# Shaping a nanobody against a peptidase C39 domain-containing protein

The starting design is a 121-residue nanobody that lies against its target, a peptidase C39 domain-containing protein from Chloroflexota, using its framework and all three CDR loops.

Target sequence: MPKPSIIPLEHHQQEHSASCLAACAVMVWSHLGVSVPEAEMRRILKTRPYAGAHPINLLRLSELGYTGWPFEGTEQGLRQRVVEGQPVIVCLWTAVLRHWADRSGADYQHTVVVVGWDDSSVLVHDPVLQYGPIELSWSEFRDTWRYTRQMMAVIEPSE

Starting nanobody: QVQLVESGGGLVQAGGSLRLSCTASGYTDGIGLMAWYRQAPGKERELVAAILDDDLRIYADSVKGRFTISRDNTKNTVSLQMDSLKPEDTAVYYCNAARTKSLVSRGDGFWGQGTQVTVSS

Structure prediction before any mutation:
Amino acid sequence: MPKPSIIPLEHHQQEHSASCLAACAVMVWSHLGVSVPEAEMRRILKTRPYAGAHPINLLRLSELGYTGWPFEGTEQGLRQRVVEGQPVIVCLWTAVLRHWADRSGADYQHTVVVVGWDDSSVLVHDPVLQYGPIELSWSEFRDTWRYTRQMMAVIEPSE
Amino acid sequence: QVQLVESGGGLVQAGGSLRLSCTASGYTDGIGLMAWYRQAPGKERELVAAILDDDLRIYADSVKGRFTISRDNTKNTVSLQMDSLKPEDTAVYYCNAARTKSLVSRGDGFWGQGTQVTVSS
């Protein structure tokens, strides 16, 4: 399978501990040409303090002309979408992520945006960080992604 | 913890109808986002219909006008009325309910075992 170009995504650090989904949606929407503050995206997705927002809340973007919902993906489906230039939101468990080791490691569901891959690694924007993308090994990525039943989501303009 | 039980699947001839039901228990925090997804063999799970906590109803284009999602808060039940069924609707149908904190346990929780819908020609 040919290696994709890296999707050019402007990194956005999440503003609150529970705002990872809103931050991911901001990054993806900016890639689609729509710029909003994270605070507005938190409001659209009904992000709650401390609890955050379940990815099914991406469906609320339908009122704004976009479609997105979480589903159980496959690695092949993920790879193909990135080849096609589509950033992919994925849900990961933080306890097994190396770059989370020093963060007083609460083990919970967290979202990142996949923007590239090669034979050895997956490139992700993790909104917990000030910068991105970063590399995860495929072994690390698979290990954490399976805990959410390979949950992924994409955001597209509605037809 | 939330538990979801899907029912109402079965075998039906094209043009027929089925009503799926999903009952949520362990529901403690006023979420209200409930959705039906389906998965045909070899395909990714796709959205069919959703009802959000403000009663916004969303349907996949392939089912608009044929499927109706509804909620009965007195029974904590969401139903999917499926009319004018086509062979392309054949899939395992899954219910999903969203909570304030979106935890998915390995082997548990976010998706039930589903209910099979088979539409014969």
């Amino acid at each position: 399978m040919p290696k994709p170009s890296i999707i050019p995504l402007e990194h956005h650090q999440q503003e609150h501990s529970a705002s990872c989904l809103a931050a991911c949606a901001v990054m993806v929407w900016s890639h689609l040409g729509v710029s909003v503050p994270e605070a507005e995206m938190r409001r659209i997705l009904k992000t709650r303090p401390y609890a955050g927002a379940h990815p099914i809340n991406l469906l609320r973007l339908s009122e704004l002309g976009y479609t997105g919902w979480p589903f159980e993906g496959t690695e092949q489906g993920l790879r193909q979408r990135v080849v096609e230039g589509q950033p992919v939101i994925v849900c990961l468990w933080t306890a097994v992520l190396r770059h989370w080791a020093d963060r007083s490691g609460a083990d919970y569901q967290h979202t990142v945006v996949v923007v590239g891959w090669d034979d050895s690694s997956v490139l992700v924007h993790d909104p917990v960080l000030q910068y991105g993308p970063i590399e995860l090994s495929w072994s690390e990525f698979r290990d954490t992604w399976r805990y959410t039943r390979q949950m992924m989501a994409v955001i597209e303009p509605s037809e | 913890q939330v538990q979801l039980v899907e029912s109402g699947g079965g075998l039906v001839q094209a043009g027929g109808s089925l009503r799926l039901s999903c009952t949520a228990s362990g529901y403690t925090d006023g979420i209200g986002l409930m959705a039906w997804y389906r998965q045909a063999p070899g395909k990714e799970r796709e959205l069919v219909a959703a009802i959000l906590d403000d009663d916004l109803r969303i349907y996949a284009d392939s089912v608009k006008g044929r499927f109706t999602i509804s909620r009965d808060n007195t029974k904590n039940t969401v139903s999917l009325q499926m009319d004018s069924l086509k062979p392309e609707d054949t899939a395992v149908y899954y219910c999903n309910a969203a909570r304030t904190k979106s935890l998915v346990s390995r082997g548990d929780g976010f998706w039930g075992q589903g209910t099979q819908v088979t539409v014969s020609s």

Numbering is sequential along each chain rather than by an antibody scheme, and residues belong to the binder unless marked as the target's. Framework residues Tyr37 and Leu47 rest on target Trp69, while Glu44 and Arg45 form salt bridges with target Arg81 and Glu72, respectively. CDR1 meets target Ile56, CDR2 gathers around target Leu59 and Arg60, and CDR3 reaches target His54 and Tyr147.

All structures and outcomes here are computed predictions, untested by experiment. Each design makes one swap in the reference, the best design so far.

## 1. Leu56→Ala

Problem: Leu56 in CDR2 rests against target Glu63. Is Leu56→Ala a gain, a loss or neutral for predicted binding?

Solution: Neutral, so the starting design remains the reference. Ala56 has no lasting contact, and its neighbors trade partners, with Leu52 moving from target Arg60 to target Glu63. The rearrangement may offset the missing side chain.

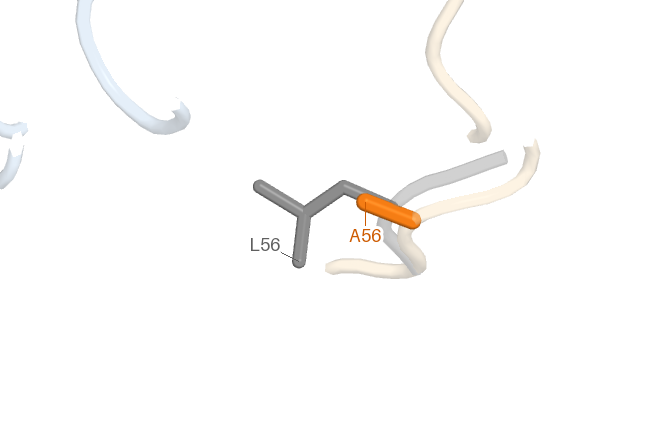
Leu56→Ala, with the old side chain gray and the new one orange; target residues, blue in close-ups, are too distant to appear here. Here and below, any dashes link polar atoms that lie close in one sampled model; the text counts only contacts that most of the models share.

## 2. Leu33→Ala

Problem: Leu33 in CDR1 sits against target Ile56. Imagine a binder differing from the reference only by Leu33→Ala. How would its affinity compare?

Solution: Predicted affinity is higher, and this design becomes the reference. Ala33 only grazes target Ile56, so added contact does not explain the gain. Leucine may be too bulky for the surrounding surfaces to settle together.

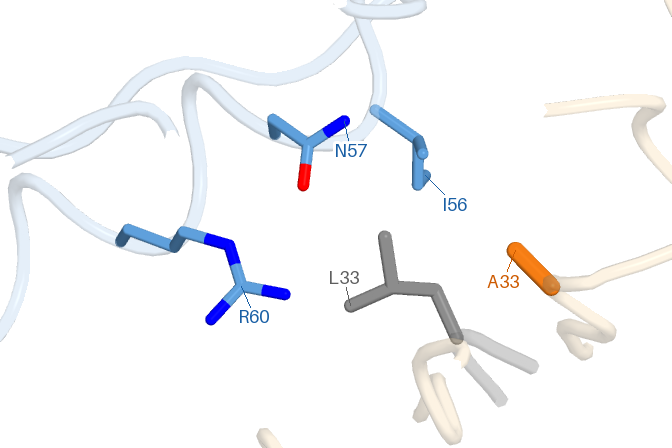
Leu33→Ala beside target Ile56, Asn57 and Arg60.

## 3. Ser102→Asn

Problem: Ser102 in CDR3 brushes target Ala51. Is the Ser102→Asn design predicted to be the better binder?

Solution: No, it is predicted to be comparable, and the reference stands. The longer amide side chain lies against target Ala53 and His54, while Thr100 and Val104 also gain contacts. The cost of stripping water from a polar group may cancel the benefit.

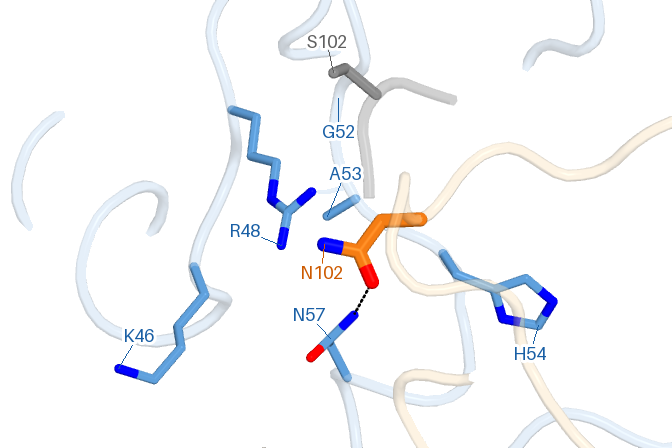
Ser102→Asn near target Gly52, Ala53 and His54.

## 4. Ser105→Thr

Problem: Ser105 in CDR3 has no consistent partner on the target. Does Ser105→Thr help or harm binding?

Solution: Neither, according to the prediction, and serine stays. Threonine just reaches target Gln109, probably too lightly for its extra methyl group to matter.

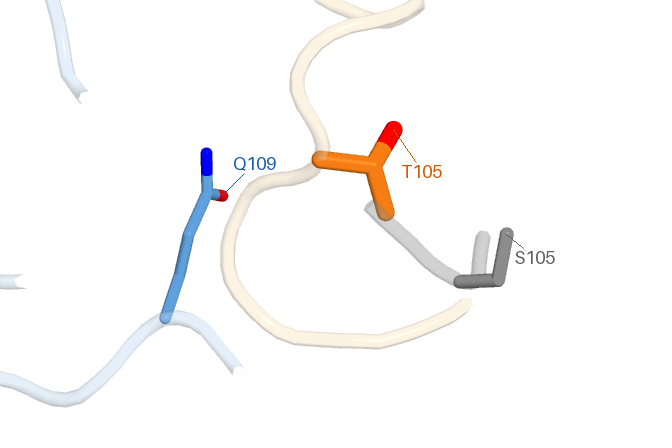
Ser105→Thr beside target Gln109.

## 5. Arg106→Ile

Problem: Arg106 in CDR3 lies against target Trp93 and Tyr147. What happens to affinity when Arg106→Ile is introduced?

Solution: Predicted affinity falls, so arginine stays. The binder shifts, Ile106 meets target Pro70 and Met151 instead, and Trp111 leaves target Arg149. Arginine's flat, positive end suits aromatic rings, and a short, branched hydrocarbon probably cannot anchor the loop in the same way.

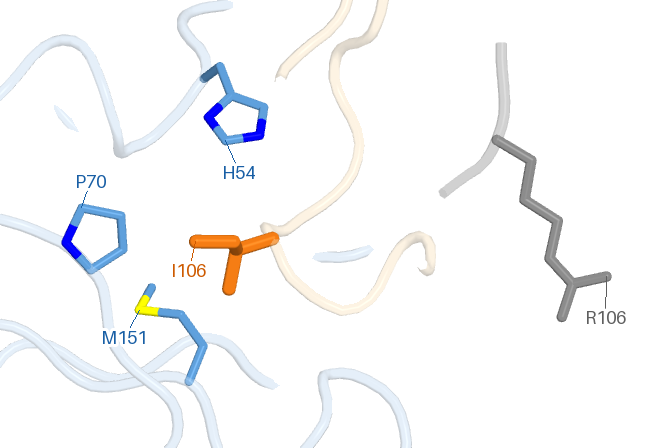
Arg106→Ile with target His54, Pro70 and Met151, the old binder laid onto the new pose.

## 6. Ile58→Trp

Problem: Ile58 in CDR2 contacts target Leu59. Label Ile58→Trp as a gain, a loss or neutral for binding.

Solution: A large predicted gain, making this the reference. Trp58 keeps target Leu59 and also reaches target Trp69, while Ala33 settles against target Ile56. The broad indole ring likely extends the hydrophobic patch that Tyr37 and Leu47 already form there.

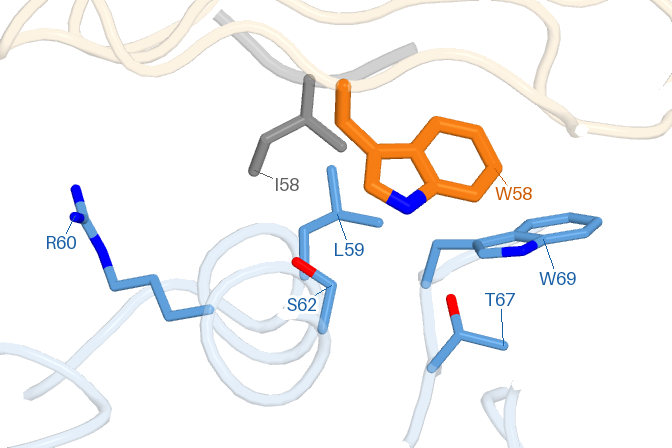
Ile58→Trp among target Leu59, Thr67 and Trp69.

## 7. Ala50→Ser

Problem: Ala50 in CDR2 lightly touches target Leu59. How would a binder differing only by Ala50→Ser compare in affinity?

Solution: Predicted affinity is far lower, and the swap is dropped. Ser50 makes only glancing contact with target Ile56 and Leu59, which hardly accounts for so large an effect. Its hydroxyl may be trapped beside these nonpolar side chains without a hydrogen-bond partner.

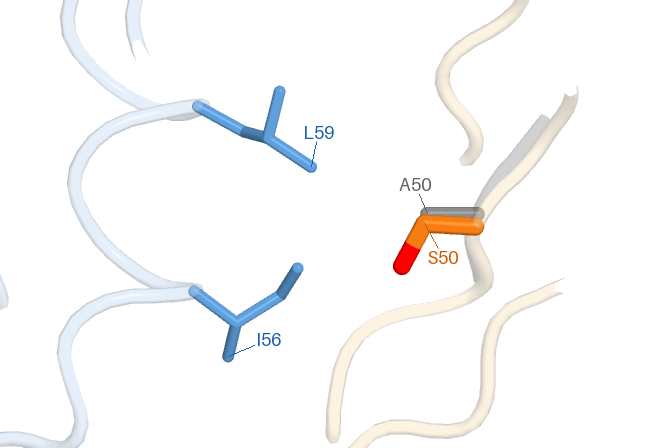
Ala50→Ser beside target Ile56 and Leu59.

## 8. Leu52→Ile

Problem: Leu52 in CDR2 presses against target Ile56 and Arg60. Is Leu52→Ile predicted to make a better binder?

Solution: No, it is predicted to be worse, so leucine stays. Ile52 keeps target Ile56 but exchanges target Arg60 for target Leu59. Asp54 loses its salt bridge to target Arg60, although Asp55 gains bridges to target Lys46 and Arg60. Branching nearer the backbone may push the loop into a less favorable arrangement.

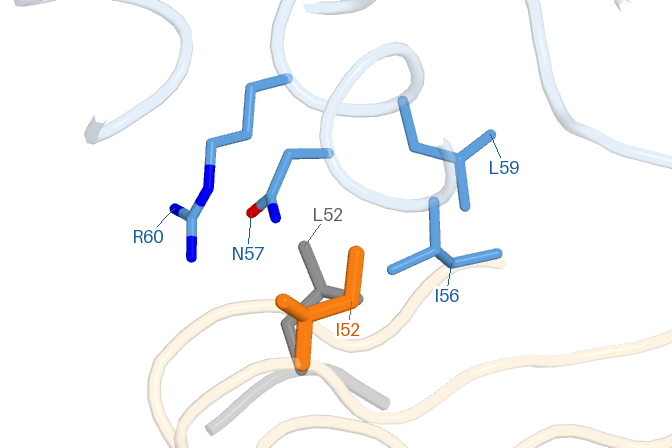
Leu52→Ile with target Ile56, Leu59 and Arg60.

## 9. Asp53→His

Problem: Asp53 in CDR2 forms salt bridges with target Arg48 and Arg60. Say plainly whether Asp53→His helps or harms binding.

Solution: It harms predicted binding and is not kept. His53 only skims target Arg60, and Ser102 loses a hydrogen bond to the backbone of target Ala51. A mostly neutral ring is probably a poor substitute for a negative charge between two arginines.

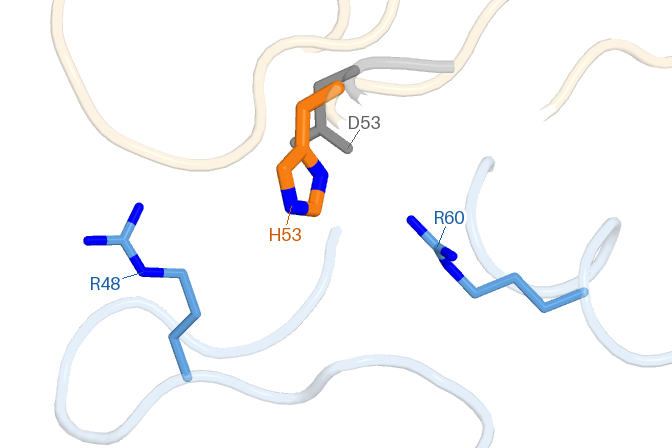
Asp53→His near target Arg48 and Arg60.

## 10. Asp108→Ser

Problem: Asp108 in CDR3 makes no persistent target contact. What happens to affinity with Asp108→Ser?

Solution: Computed affinity falls, and aspartate stays. Ser108 brushes target Gln109, Thr148 and Met151, and Trp111 gains contact with target Glu72. These contacts do not explain the loss; perhaps aspartate helps to shape the loop.

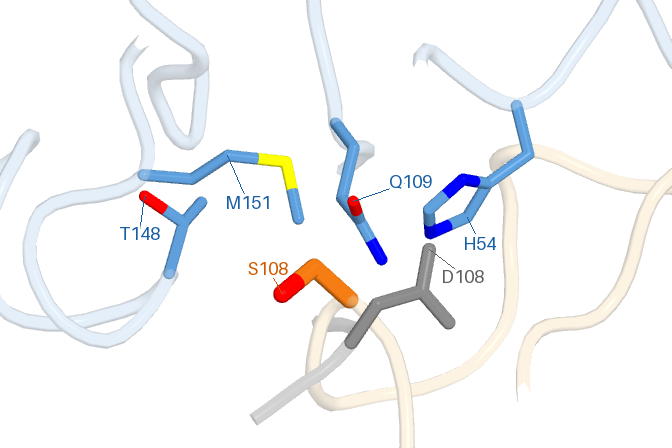
Asp108→Ser with target Gln109, Thr148 and Met151.

## 11. Ser105→Lys

Problem: Ser105 in CDR3 still lacks a regular target partner. Is Ser105→Lys a gain, a loss or neutral?

Solution: Neutral for predicted binding, leaving the reference unchanged. Lysine grazes target Trp93, and Thr100 and Val104 gain contacts while Ala33 and Ser102 lose them. Since threonine is also tolerated, this position probably lies at the fringe of the interface.

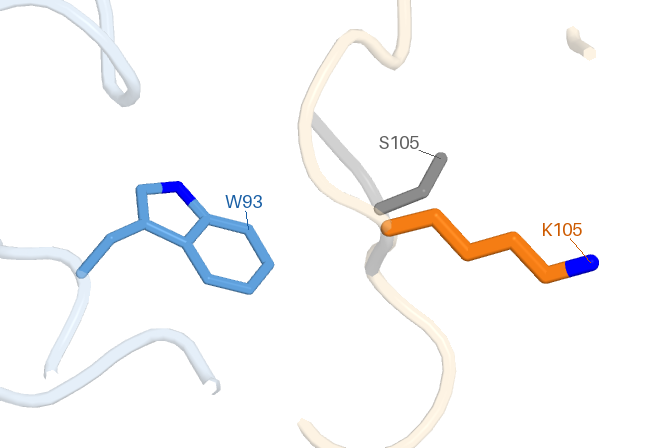
Ser105→Lys beside target Trp93.

## 12. Asp54→Asn

Problem: Asp54 in CDR2 forms salt bridges with target Lys46 and Arg60. Imagine the reference with only Asp54→Asn changed. How would affinity compare?

Solution: Modelled affinity is lower, so aspartate stays. Asn54 holds no lasting contact, and Ala33 loosens from target Ile56. Because asparagine is nearly the same size, the missing charge is the likely cause.

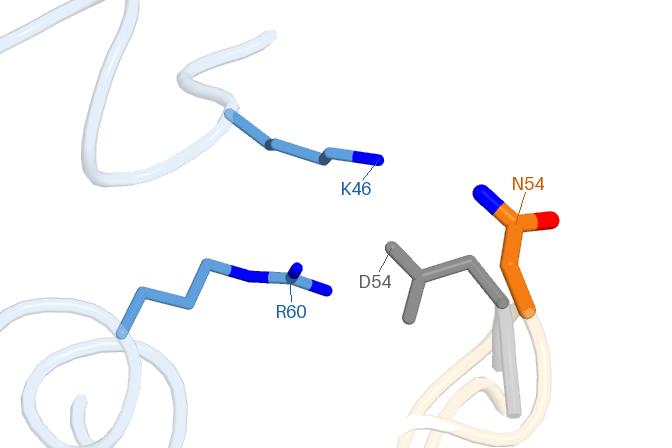
Asp54→Asn near target Lys46 and Arg60.

## 13. Gly32→Ile

Problem: Gly32 in CDR1 has no stable contact with the target. Is the Gly32→Ile design predicted to be the better binder?

Solution: Yes, it is predicted to be better and becomes the reference. Ile32 rests on target His54, and Ala98 meets target Ile56. Trp58 gains a hydrogen bond to target Thr67, and Lys101 gains one to the backbone of target Gln109, although Leu52 and Ser102 give up contacts. The new side chain plausibly fills empty space and steadies nearby loops.

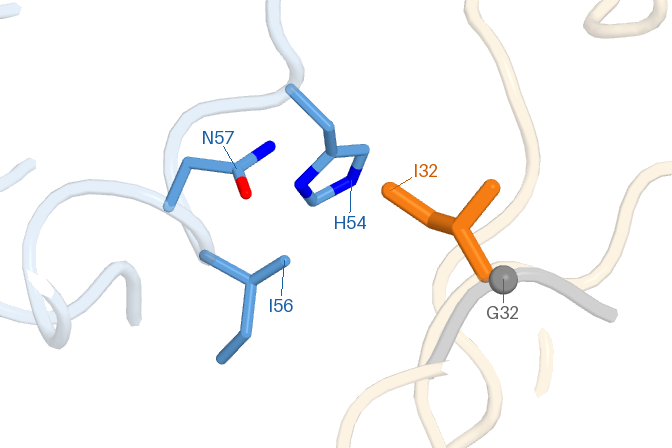
Gly32→Ile beside target His54, Ile56 and Asn57.

## 14. Arg99→Lys

Problem: Arg99 in CDR3 just reaches target His54. Does Arg99→Lys help or harm binding?

Solution: Neither, really, in the prediction, and arginine stays. Lysine keeps the positive charge and the faint contact, which may be why it is tolerated. Trp58 loses its hydrogen bond to target Thr67, suggesting that this bond is not essential.

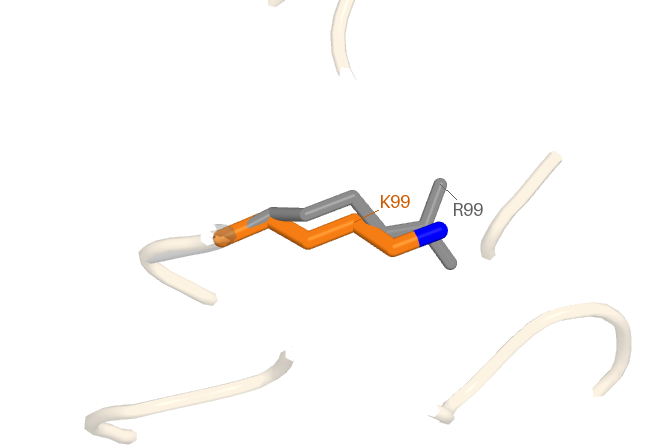
Arg99→Lys, with no target residue near enough to draw.

## 15. Ala33→Leu

Problem: Ala33 in CDR1, now next to Ile32, nestles against target Ile56. What happens to affinity when Ala33→Leu restores the original residue?

Solution: Predicted affinity falls sharply, and alanine stays. The binder shifts, leaving Leu33 without a steady partner while Met34 and Leu52 meet target Ile56. Ile32 loses target His54, Ala98 loses target Ile56, and Arg45 nears the like-charged target Arg149. As in design 2, leucine seems too large here, perhaps more so with Ile32 and Trp58 present.

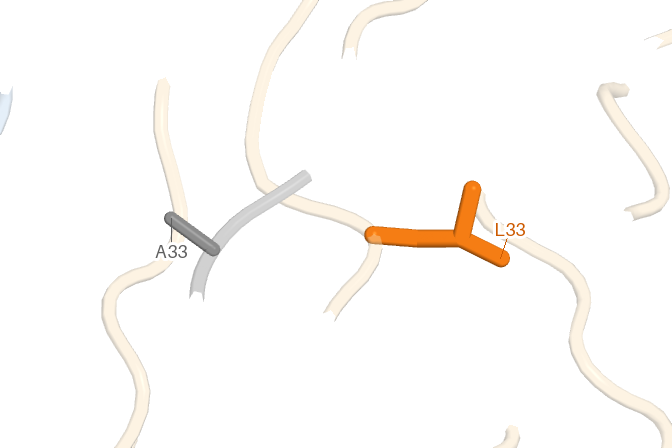
Ala33→Leu, the old binder laid onto the new pose, with no target residue near enough to draw.

## 16. Ala50→Lys

Problem: Ala50 in CDR2 makes slight contact with target Leu59. Label Ala50→Lys as a gain, a loss or neutral.

Solution: A large predicted loss, and the swap is dropped. The binder cannot be placed reliably, so its contacts are unknown. Together with the serine result, this suggests a tight, nonpolar site that accepts neither a hydroxyl nor a long, charged chain.

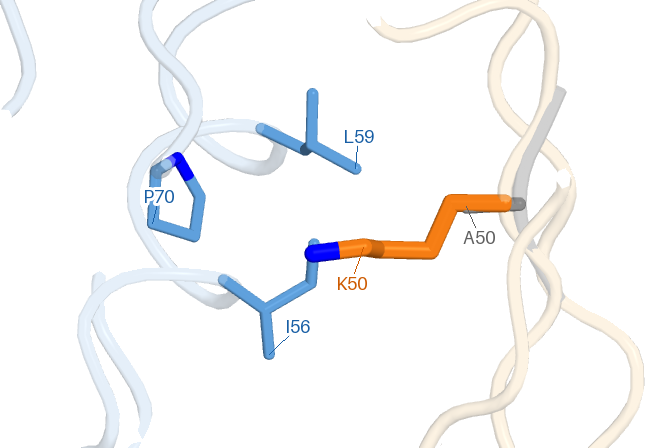
Ala50→Lys laid onto the earlier design's pose, with target Ile56, Leu59 and Pro70.

## 17. Val104→Ile

Problem: Val104 in CDR3 leans on target Gln109. How would a binder differing only by Val104→Ile compare in affinity?

Solution: Predicted affinity is roughly unchanged, so valine stays. Ile104 keeps target Gln109 and adds target Trp93, while Lys101 meets target His54. Valine apparently supplies most of what a branched, nonpolar side chain can offer here.

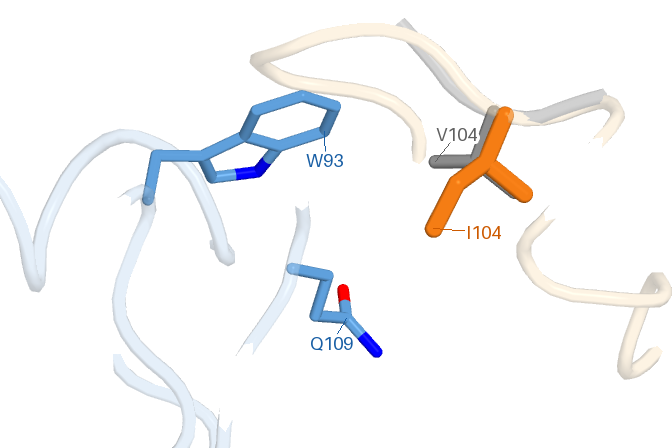
Val104→Ile beside target Trp93 and Gln109.

## 18. Val104→Arg

Problem: With Val104 again resting on target Gln109, is Val104→Arg predicted to make a better binder?

Solution: No, it is predicted to be worse, and the reference stands. Arg104 finds no stable partner. Lys101 loses its hydrogen bond to target Gln109, and both Arg106 and Gly107 lose their hold on target Tyr147. Unlike valine or isoleucine, the long, charged chain may turn toward water and unsettle the loop.

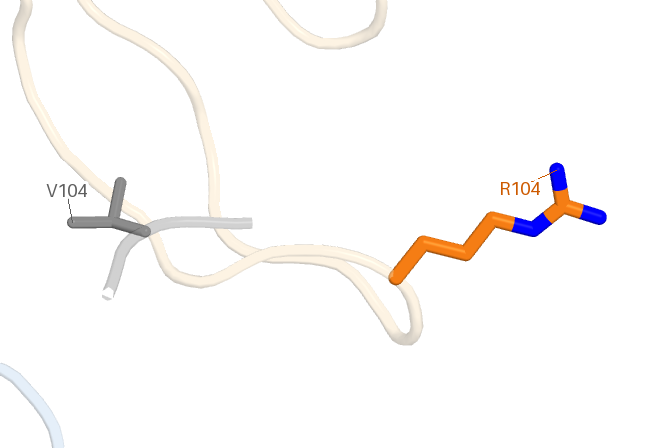
Val104→Arg, with no target residue near enough to draw.

## What this target wants

The best design overall is design 13, which carries Gly32→Ile, Leu33→Ala and Ile58→Trp. It is predicted to bind far better than the start, and its interface is modelled with confidence.

Final nanobody: QVQLVESGGGLVQAGGSLRLSCTASGYTDGIIAMAWYRQAPGKERELVAAILDDDLRWYADSVKGRFTISRDNTKNTVSLQMDSLKPEDTAVYYCNAARTKSLVSRGDGFWGQGTQVTVSS

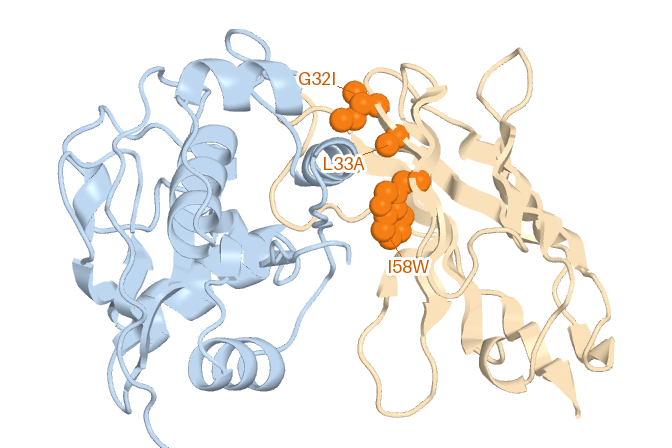
The whole final complex, with the target pale blue, the binder pale orange and the side chains that differ from the start as orange spheres.

The predictions favor a nonpolar surface closely fitted to target His54, Ile56, Leu59 and Trp69. That means a large aromatic side chain at binder position 58, isoleucine at 32, leucine at 52, and small alanines at 33 and 50. Tyr37 and Leu47 also cover this patch, although no swap tests them.

Around that core, the predictions favor negative charges at binder positions 53 and 54, near target Arg60 and its basic neighbors. In CDR3 they favor arginine at 106 against target Trp93 and Tyr147, valine or isoleucine at 104, and aspartate at 108, whose role is unclear. Positions 99, 102 and 105 tolerate the swaps tried without improving, so extra contacts alone are a poor guide.

The changes to avoid, as far as predicted binding goes, are bulk at 33, polarity or charge at 50, isoleucine at 52, removal of the acids at 53, 54 or 108, arginine at 104, and a short hydrophobic side chain at 106.